# Antibody variants against a DUF86 domain-containing protein

The target was a DUF86 domain-containing protein from Eubacteriales.

Target sequence: MDEKLAFQIRQISKYYERLKGIAQTSREDYVNNSILQGATERYLQLCIESCINVGNRLISMLQVDQQFEAPKTYADVFRELEKHRITQDLEPAMIEIAKFRNRLVHVYWDISPEVVYNIIHNNLEDINRYLKQIALYVTDNNL

Starting antibody Fv, numbered sequentially along each chain: VH: QITLKESGPTLVKPTQTLTLTCTFSGFSLDTMATAVSWIRQPPGKALEWLASIWYLIGNDYNPSLKSRLTVTKDTSKNQVVLTMTNMDPVDTATYYCARDFTGTFDYWGQGTLVTVSS VL: DIQMTQSPSSLSTSVGDRVTITCRASQDISDYLAWYQQKPGKAPKLLIYDADILQSGVASRFSGSGSGTDFTFTISSLQPEDVATYFCQQDYGARWTFGQGTKLEIK

Here is the predicted structure of the unmutated complex.
């Protein structure tokens, strides 16, 4: 398996599992723990970035054999993956997750702990589906 | 309560093949973030990572030892097996298996000392 | 390969003192660094991962900092039970290496 691809897949899984562990925390305990909030926001950002990085790596590796449009935005990465059937039924969800990552980076002071808490409870499964579909594709195509 | 335990021979002659089994409980190899890894420590020396075996995404081997190492798993028995060929006295060490969470080893077995001598 | 160099190799200090151990990577490893404690005859115990995150169940007197190539491990107030050898370890990429260790003793 390509080492850069394997690393990024493992990073998605790493941050997903850490976020899933944090999701076991009560809303009250999370909202009152600023250190835990900071770790969660960092893990979520890194998780989403790893999803994008896997997508870009796959597009780069497959460019020789398939006609990809060069992604200009993070959303373009997920559109190209779904267009080429690397992922299925994930494009709208992954684009929304990428928009949230932009908020974490650019509007940091505007993000409430309650919003982040809701994301780790309601949106992690989309990341897990992405991870599983990517892992299966890579394995089935001997990448 | 996560546990790991190493088992196998404690004495091996030069040129022989070492086979160690790691039996673990309290977790399964069922996520892409988790592996079982083998690490050794020669007496009084630093730890050396040997190999990792993952759920789906392949096995990793220390490149300096890759030609001598094989890891296999039986997930139904929660077991991982390390095979190391052509043992030499410099391979004398305590051998550990550990739960590997993407390169960090959060639970370790107690270790088994393997001595390589005539 | 990524070499991990620890300093000092040994340290002797008093209960209650602040202890500082450093680890330098031969290349940028971002924050992919862990710290372990190993007591004689025992397996290593994970204390810190991702450079500065305390493992569950580890005492708050332990902390880590740094990124890139230079990392620091701190015990804020040394306790008798902290006598051990401490190791850093990088988990960057697909090949993992350890520092040579720092032996900590009490005067």
């Amino acid at each position: 398996m390509d080492e850069k691809l394997a690393f990024q897949i493992r990073q998605i899984s790493k941050y997903y599992e850490r976020l899933k562990g944090i999701a076991q925390t009560s809303r009250e305990d999370y909202v009152n723990n600023s250190i835990l909030q900071g770790a969660t926001e960092r893990y979520l950002q890194l998780c989403i970035e790893s999803c994008i990085n896997v997508g870009n790596r796959l597009i780069s590796m497959l460019q020789v054999d398939q006609q990809f449009e060069a992604p200009k935005t993070y959303a373009d990465v997920f559109r190209e993956l779904e267009k080429h059937r690397i992922t299925q039924d994930l494009e709208p969800a992954m684009i929304e997750i990428a928009k949230f990552r932009n908020r974490l980076v650019h509007v940091y002071w505007d993000i409430s702990p309650e919003v982040v808490y809701n994301i780790i409870h309601n949106n992690l499964e989309d990341i897990n589906r992405y991870l599983k579909q990517i892992a299966l594709y890579v394995t089935d195509n001997n990448l | 309560q996560i546990t790991l335990k190493e088992s196998g021979p404690t004495l091996v002659k030069p040129t022989q093949t070492l086979t160690l089994t790691c039996t673990f409980s309290g977790f399964s190899l069922d996520t892409m973030a988790t592996a079982v890894s083998w690490i050794r420590q020669p007496p009084g020396k630093a730890l050396e990572w040997l190999a990792s075996i993952w759920y789906l995404i392949g096995n990793d081997y220390n490149p300096s030892l890759k030609s001598r190492l094989t890891v296999t798993k039986d997930t139904s028995k929660n077991q991982v097996v390390l095979t190391m060929t052509n043992m030499d006295p410099v391979d004398t060490a305590t051998y550990y298996c550990a739960r590997d969470f993407t390169g960090t080893f959060d639970y370790w077995g107690q270790g088994t000392l393997v001595t390589v001598s005539s | 390969d990524i070499q991990m160099t620890q300093s000092p190799s040994s340290l002797s200090t008093s209960v209650g003192d602040r202890v500082t151990i450093t680890c330098r990577a031969s290349q940028d490893i971002s924050d992919y660094l862990a710290w372990y404690q190993q007591k004689p005859g025992k397996a290593p115990k994970l204390l810190i991962y991702d450079a500065d995150i305390l493992q569950s169940g580890v005492a708050s007197r332990f902390s880590g900092s740094g990124s890139g190539t230079d990392f620091t491990f701190t015990i804020s107030s040394l306790q008798p039970e902290d006598v051990a050898t401490y190791f850093c370890q990088q988990d960057y990429g697909a090949r993992w290496t350890f520092g040579q260790g720092t032996k900590l003793e009490i005067k």

Every structure and binding outcome described here was predicted by computation, not measured.

## Heavy CDR-H1 and CDR-H2

The first variant changed M to I at heavy position 32, in CDR-H1, and predicted affinity increased. Methionine had rested against target L131 and A135. Isoleucine kept L131 and exchanged A135 for target R10 and S13, suggesting that a shorter, branched hydrophobic side chain fitted better between these helical segments. This variant became the working design.

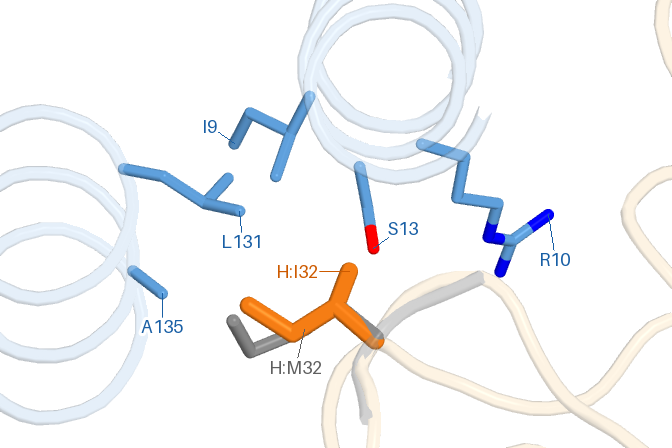
M to I at heavy position 32 beside target I9, R10, S13, L131 and A135, with the old side chain gray, the new one orange and target residues blue. These views use one predicted model apiece and draw its polar contacts as dashes; the description keeps to bonds found in a majority of the models.

Predicted affinity rose again with I to L at heavy position 57, in CDR-H2. Both residues touched target M1 and made a backbone hydrogen bond with target R10, but leucine met I9 and V138 on the target in place of A6 and A135. Those larger hydrophobic partners may have offered a snugger fit. The substitution was kept.

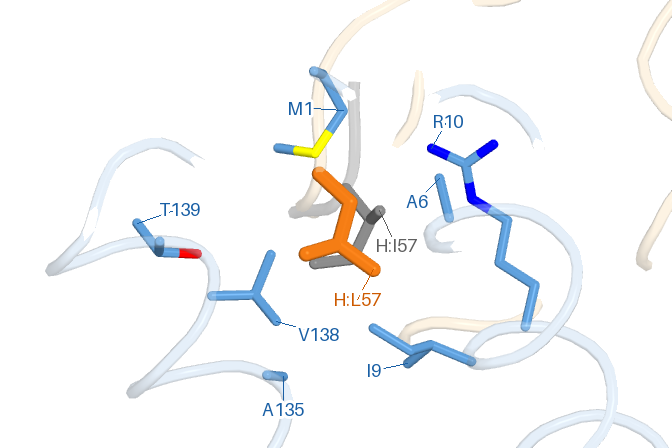
I to L at heavy position 57, among target M1, A6, I9, R10, A135 and V138.

## CDR-H2 and the region around light CDR-L2

Pairing G to S at heavy position 58 with I to L at light position 53 decreased predicted affinity. Glycine had only grazed target R10, whereas serine lay against target M1. Light position 53 stayed at the fringe of target Y43. Meanwhile, target R10 lost its contact with heavy I32 and its backbone hydrogen bond with heavy L57. A shift in CDR-H2 could have been responsible, but neither substitution was tested alone, and both were dropped.

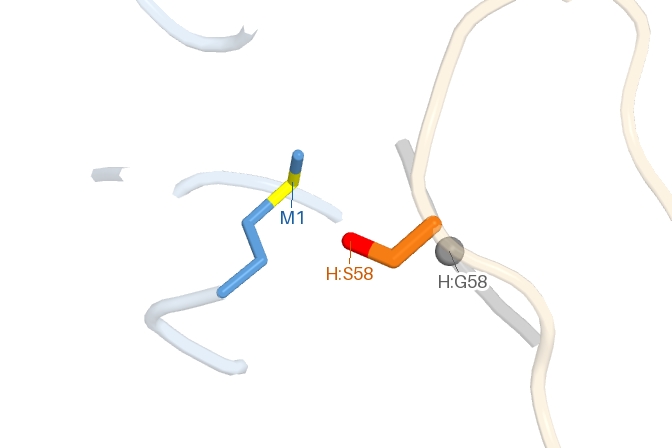
G to S at heavy position 58, next to target M1.

The next variant combined Y to F at light position 49, in the framework, with I to L at light position 53, and predicted affinity was essentially unchanged. Phenylalanine leaned on target R18 as tyrosine had, so the hydroxyl appeared dispensable. Leucine made fuller contact with target Y43 this time, without a net benefit. The working design stayed as it was.

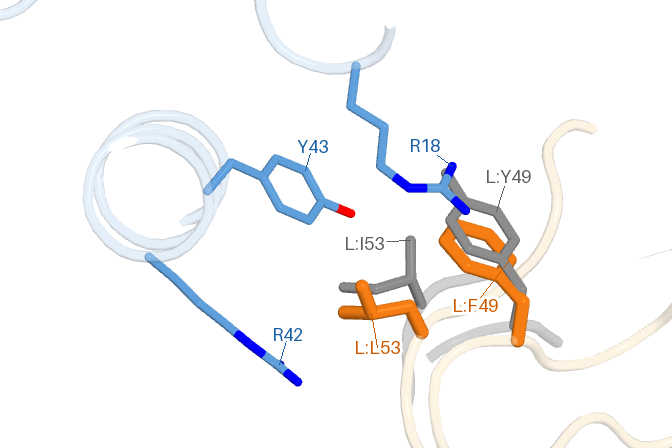
Y to F at light position 49 and I to L at light position 53, with target R18, R42 and Y43.

## Where CDR-H2 and CDR-L3 meet the target

Together, D to F at heavy position 60 and A to N at light position 94 increased predicted affinity. The aspartate had formed a salt bridge with target R10, but it also sat near the negative charge of target E3. Phenylalanine gave up the bridge and settled against E3, presumably relieving repulsion. In CDR-L3, alanine had simply touched E3, while asparagine hydrogen-bonded to both the E3 backbone and R10, giving that arginine a new polar partner. The two contributions could not be separated, and both substitutions were carried forward.

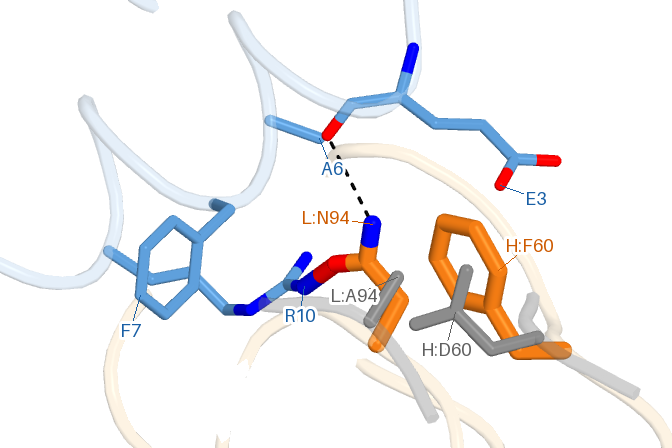
A to N at light position 94 and D to F at heavy position 60, with target E3, A6, F7 and R10.

Changing N to I at light position 94 lowered predicted affinity. Isoleucine made contact with target E3, A6 and F7, but its side chain could form neither of asparagine's hydrogen bonds. The added nonpolar contact apparently did not repay that loss, so light N94 remained.

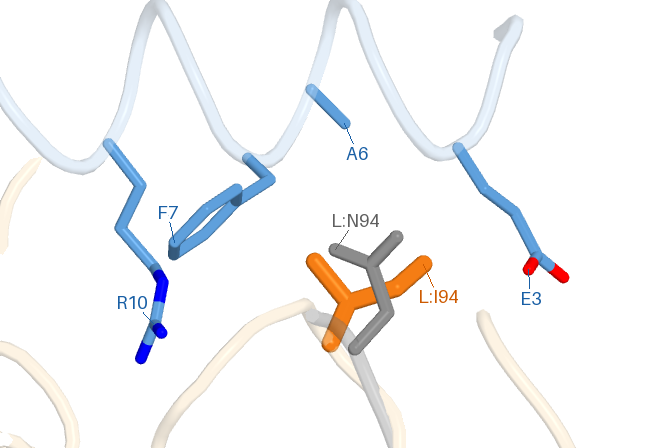
N to I at light position 94, facing target E3, A6, F7 and R10.

Predicted affinity also fell with W to Q at heavy position 54. The tryptophan had lain against target R10, and glutamine found no lasting contact with the target. A broad aromatic ring is a good partner for arginine's long side chain and flat, charged tip, and a flexible amide probably could not replace that surface. The working design kept its tryptophan.

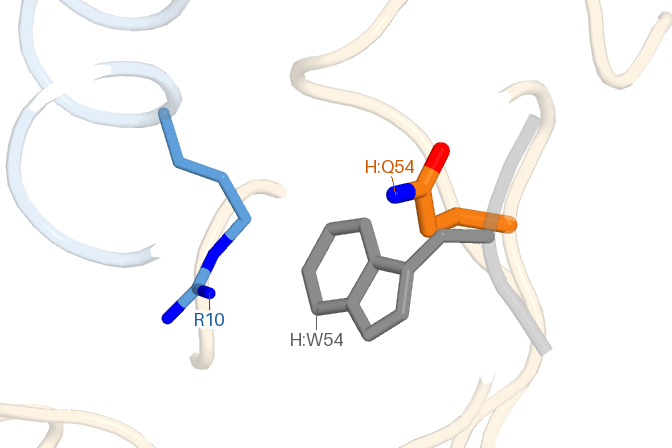
W to Q at heavy position 54, beside target R10.

A variant with G to N at light position 93 showed decreased predicted affinity and was set aside. Glycine had just brushed target F7, while asparagine made a backbone hydrogen bond with target R10. However, heavy I32, A33 and F60 lost their packing against target R10, S13 and E3, respectively. Adding a side chain here seemed to shift how the heavy chain sat on the target.

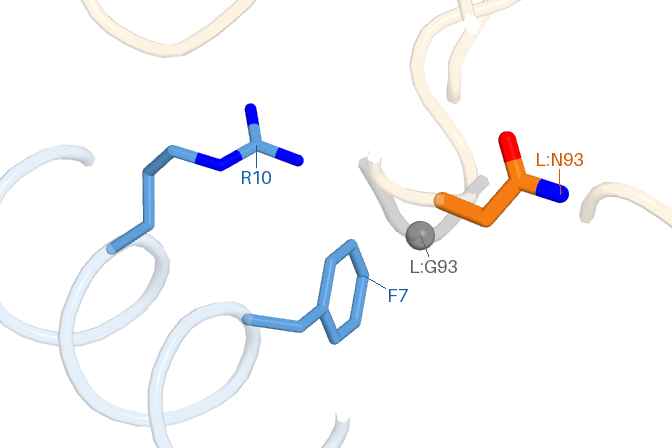
G to N at light position 93, near target F7 and R10.

With W to D at heavy position 54, predicted affinity decreased. Aspartate could in principle have paired with target R10, yet it made no stable target contact, and the tryptophan's packing was gone. As with glutamine, heavy F60 also parted from target E3. The ring appeared to matter more than an opposite charge, and heavy W54 was retained.

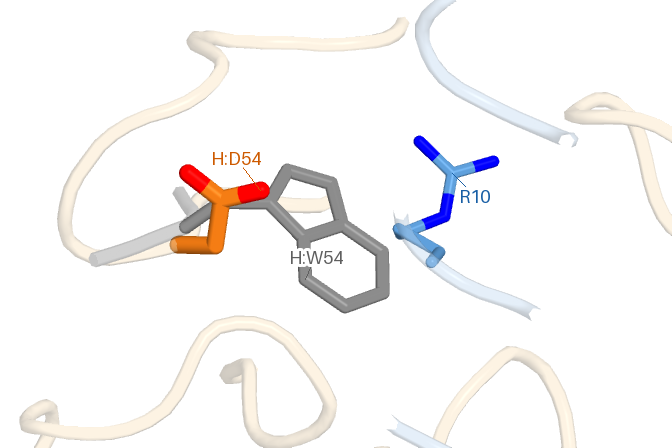
W to D at heavy position 54, beside target R10.

Substituting G to F at light position 93 reduced predicted affinity as well. The ring reached target E3, K4 and F7, much more than glycine had, but heavy I32 lost its packing with target R10 and S13, and heavy A33 with S13. Both a polar and an aromatic replacement had now disturbed CDR-H1 contacts, suggesting that glycine's small size or backbone freedom was useful. Glycine stayed.

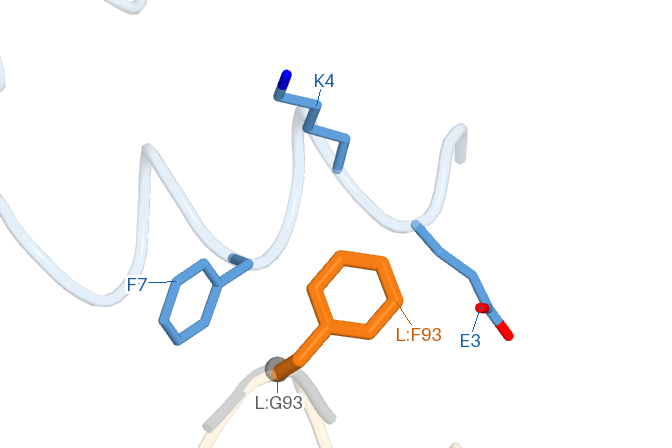
G to F at light position 93, with target E3, K4 and F7.

## CDR-H1 and CDR-L1

Predicted affinity dropped after I to N at heavy position 32. Isoleucine had spanned target R10, S13 and L131, whereas asparagine touched only target I9. Neighboring heavy A33 also lost its backbone hydrogen bond with target S13. Although similar in size, the polar side chain was probably a poor match for this partly hydrophobic patch, and it was not adopted.

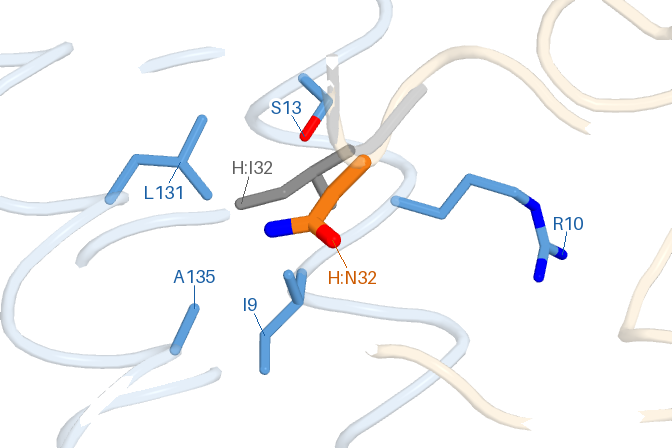
I to N at heavy position 32, among target I9, R10, S13, L131 and A135.

Changing L to F at light position 33, in CDR-L1, left predicted affinity about level. Neither residue engaged the target consistently, and contacts elsewhere were unaltered, which fitted a position outside the binding surface. The working design kept leucine.

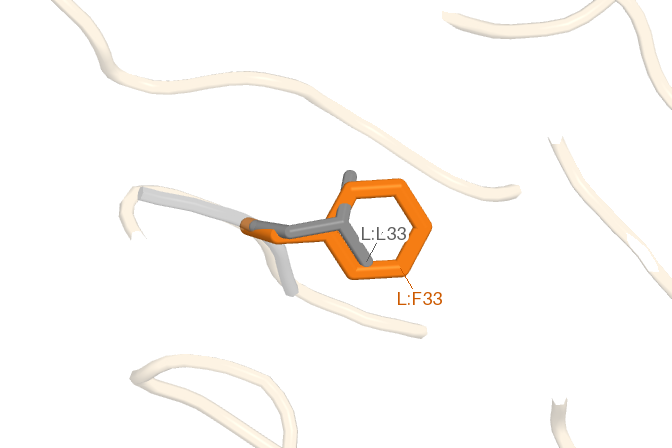
L to F at light position 33, with no target residue close enough to show.

## CDR-L3 and CDR-H3

The substitution N to G at light position 94 brought a large decrease in predicted affinity. The hydrogen bonds to target E3 and R10 disappeared, leaving only a glancing contact with target F7. Heavy I32, A33 and F101 also lost packing, as they had with isoleucine at this position. Glycine may have fared especially badly because it offered little contact in return and could loosen the loop. Asparagine was again retained.

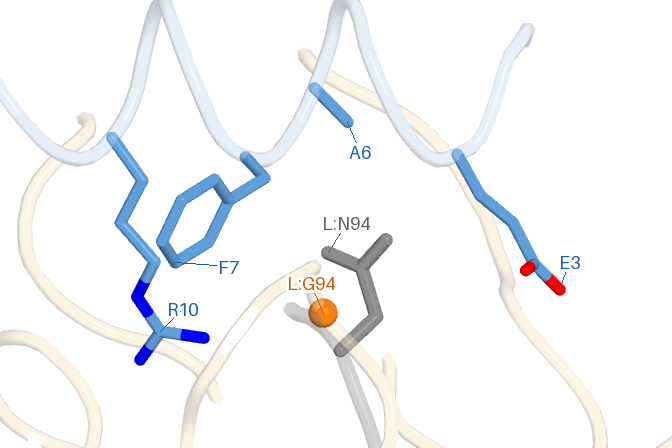
N to G at light position 94, facing target E3, A6, F7 and R10.

In CDR-H3, T to S at heavy position 102 increased predicted affinity. Threonine had rested against target K14. Serine preserved that contact, reached target R10 and hydrogen-bonded to target Q11, perhaps because losing a methyl group let the hydroxyl find a better position. Elsewhere, heavy L56 met target T139 and light G93 gained a backbone hydrogen bond with R10, although heavy I32 no longer touched that arginine. The substitution was kept.

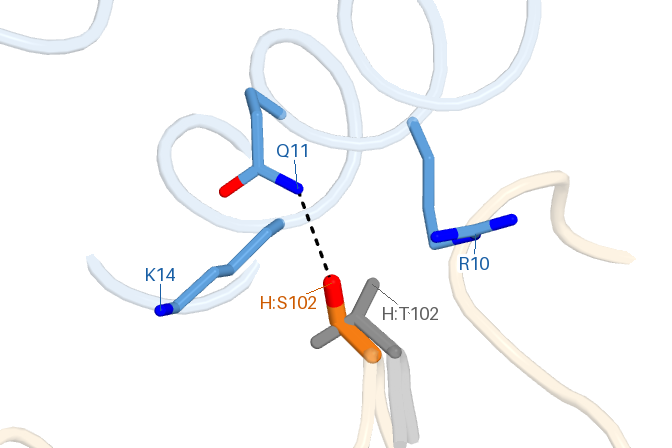
T to S at heavy position 102, with target R10, Q11 and K14.

## The whole interface

That variant was the best overall, carrying heavy I32, L57, F60 and S102 together with light N94. Its predicted affinity was far higher than that of the starting design, and its interface was modelled with confidence.

Final sequence: VH: QITLKESGPTLVKPTQTLTLTCTFSGFSLDTIATAVSWIRQPPGKALEWLASIWYLLGNFYNPSLKSRLTVTKDTSKNQVVLTMTNMDPVDTATYYCARDFSGTFDYWGQGTLVTVSS VL: DIQMTQSPSSLSTSVGDRVTITCRASQDISDYLAWYQQKPGKAPKLLIYDADILQSGVASRFSGSGSGTDFTFTISSLQPEDVATYFCQQDYGNRWTFGQGTKLEIK

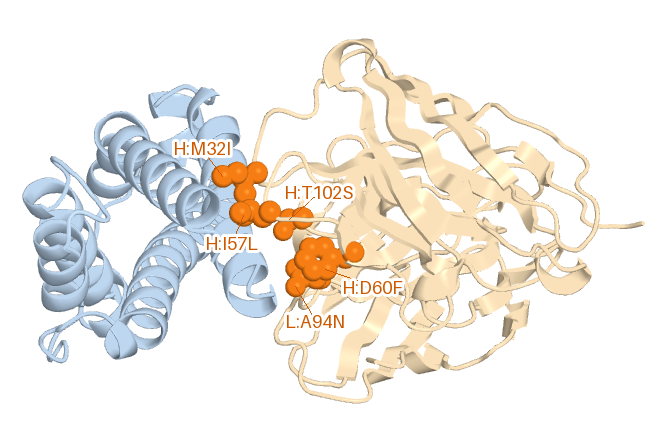
The final complex, with the target pale blue, the binder pale orange and side chains that differ from the start as orange spheres.

The predictions favored a binder that surrounded target R10 and its helical neighbors with complementary partners: an aromatic ring at heavy position 54, a hydrogen-bonding asparagine at light position 94 and a small hydroxyl side chain at heavy position 102. Branched hydrophobic residues suited heavy positions 32 and 57. Phenylalanine at heavy position 60, beside target E3, was favored as part of a pair with light N94.

In the final model, heavy F101 also covered target K14, E17 and R18, light Y32 engaged target F7, Q11 and Y15, and light D31, D50 and D52 formed salt bridges across target K14, R18 and R42. None of these binder positions was varied, so the case for their aromatic and acidic side chains rested on contacts alone.

The predictions argued against trading heavy W54 for a smaller polar or acidic residue, making heavy position 32 polar, adding a side chain at light G93, or removing the hydrogen bonds of light N94.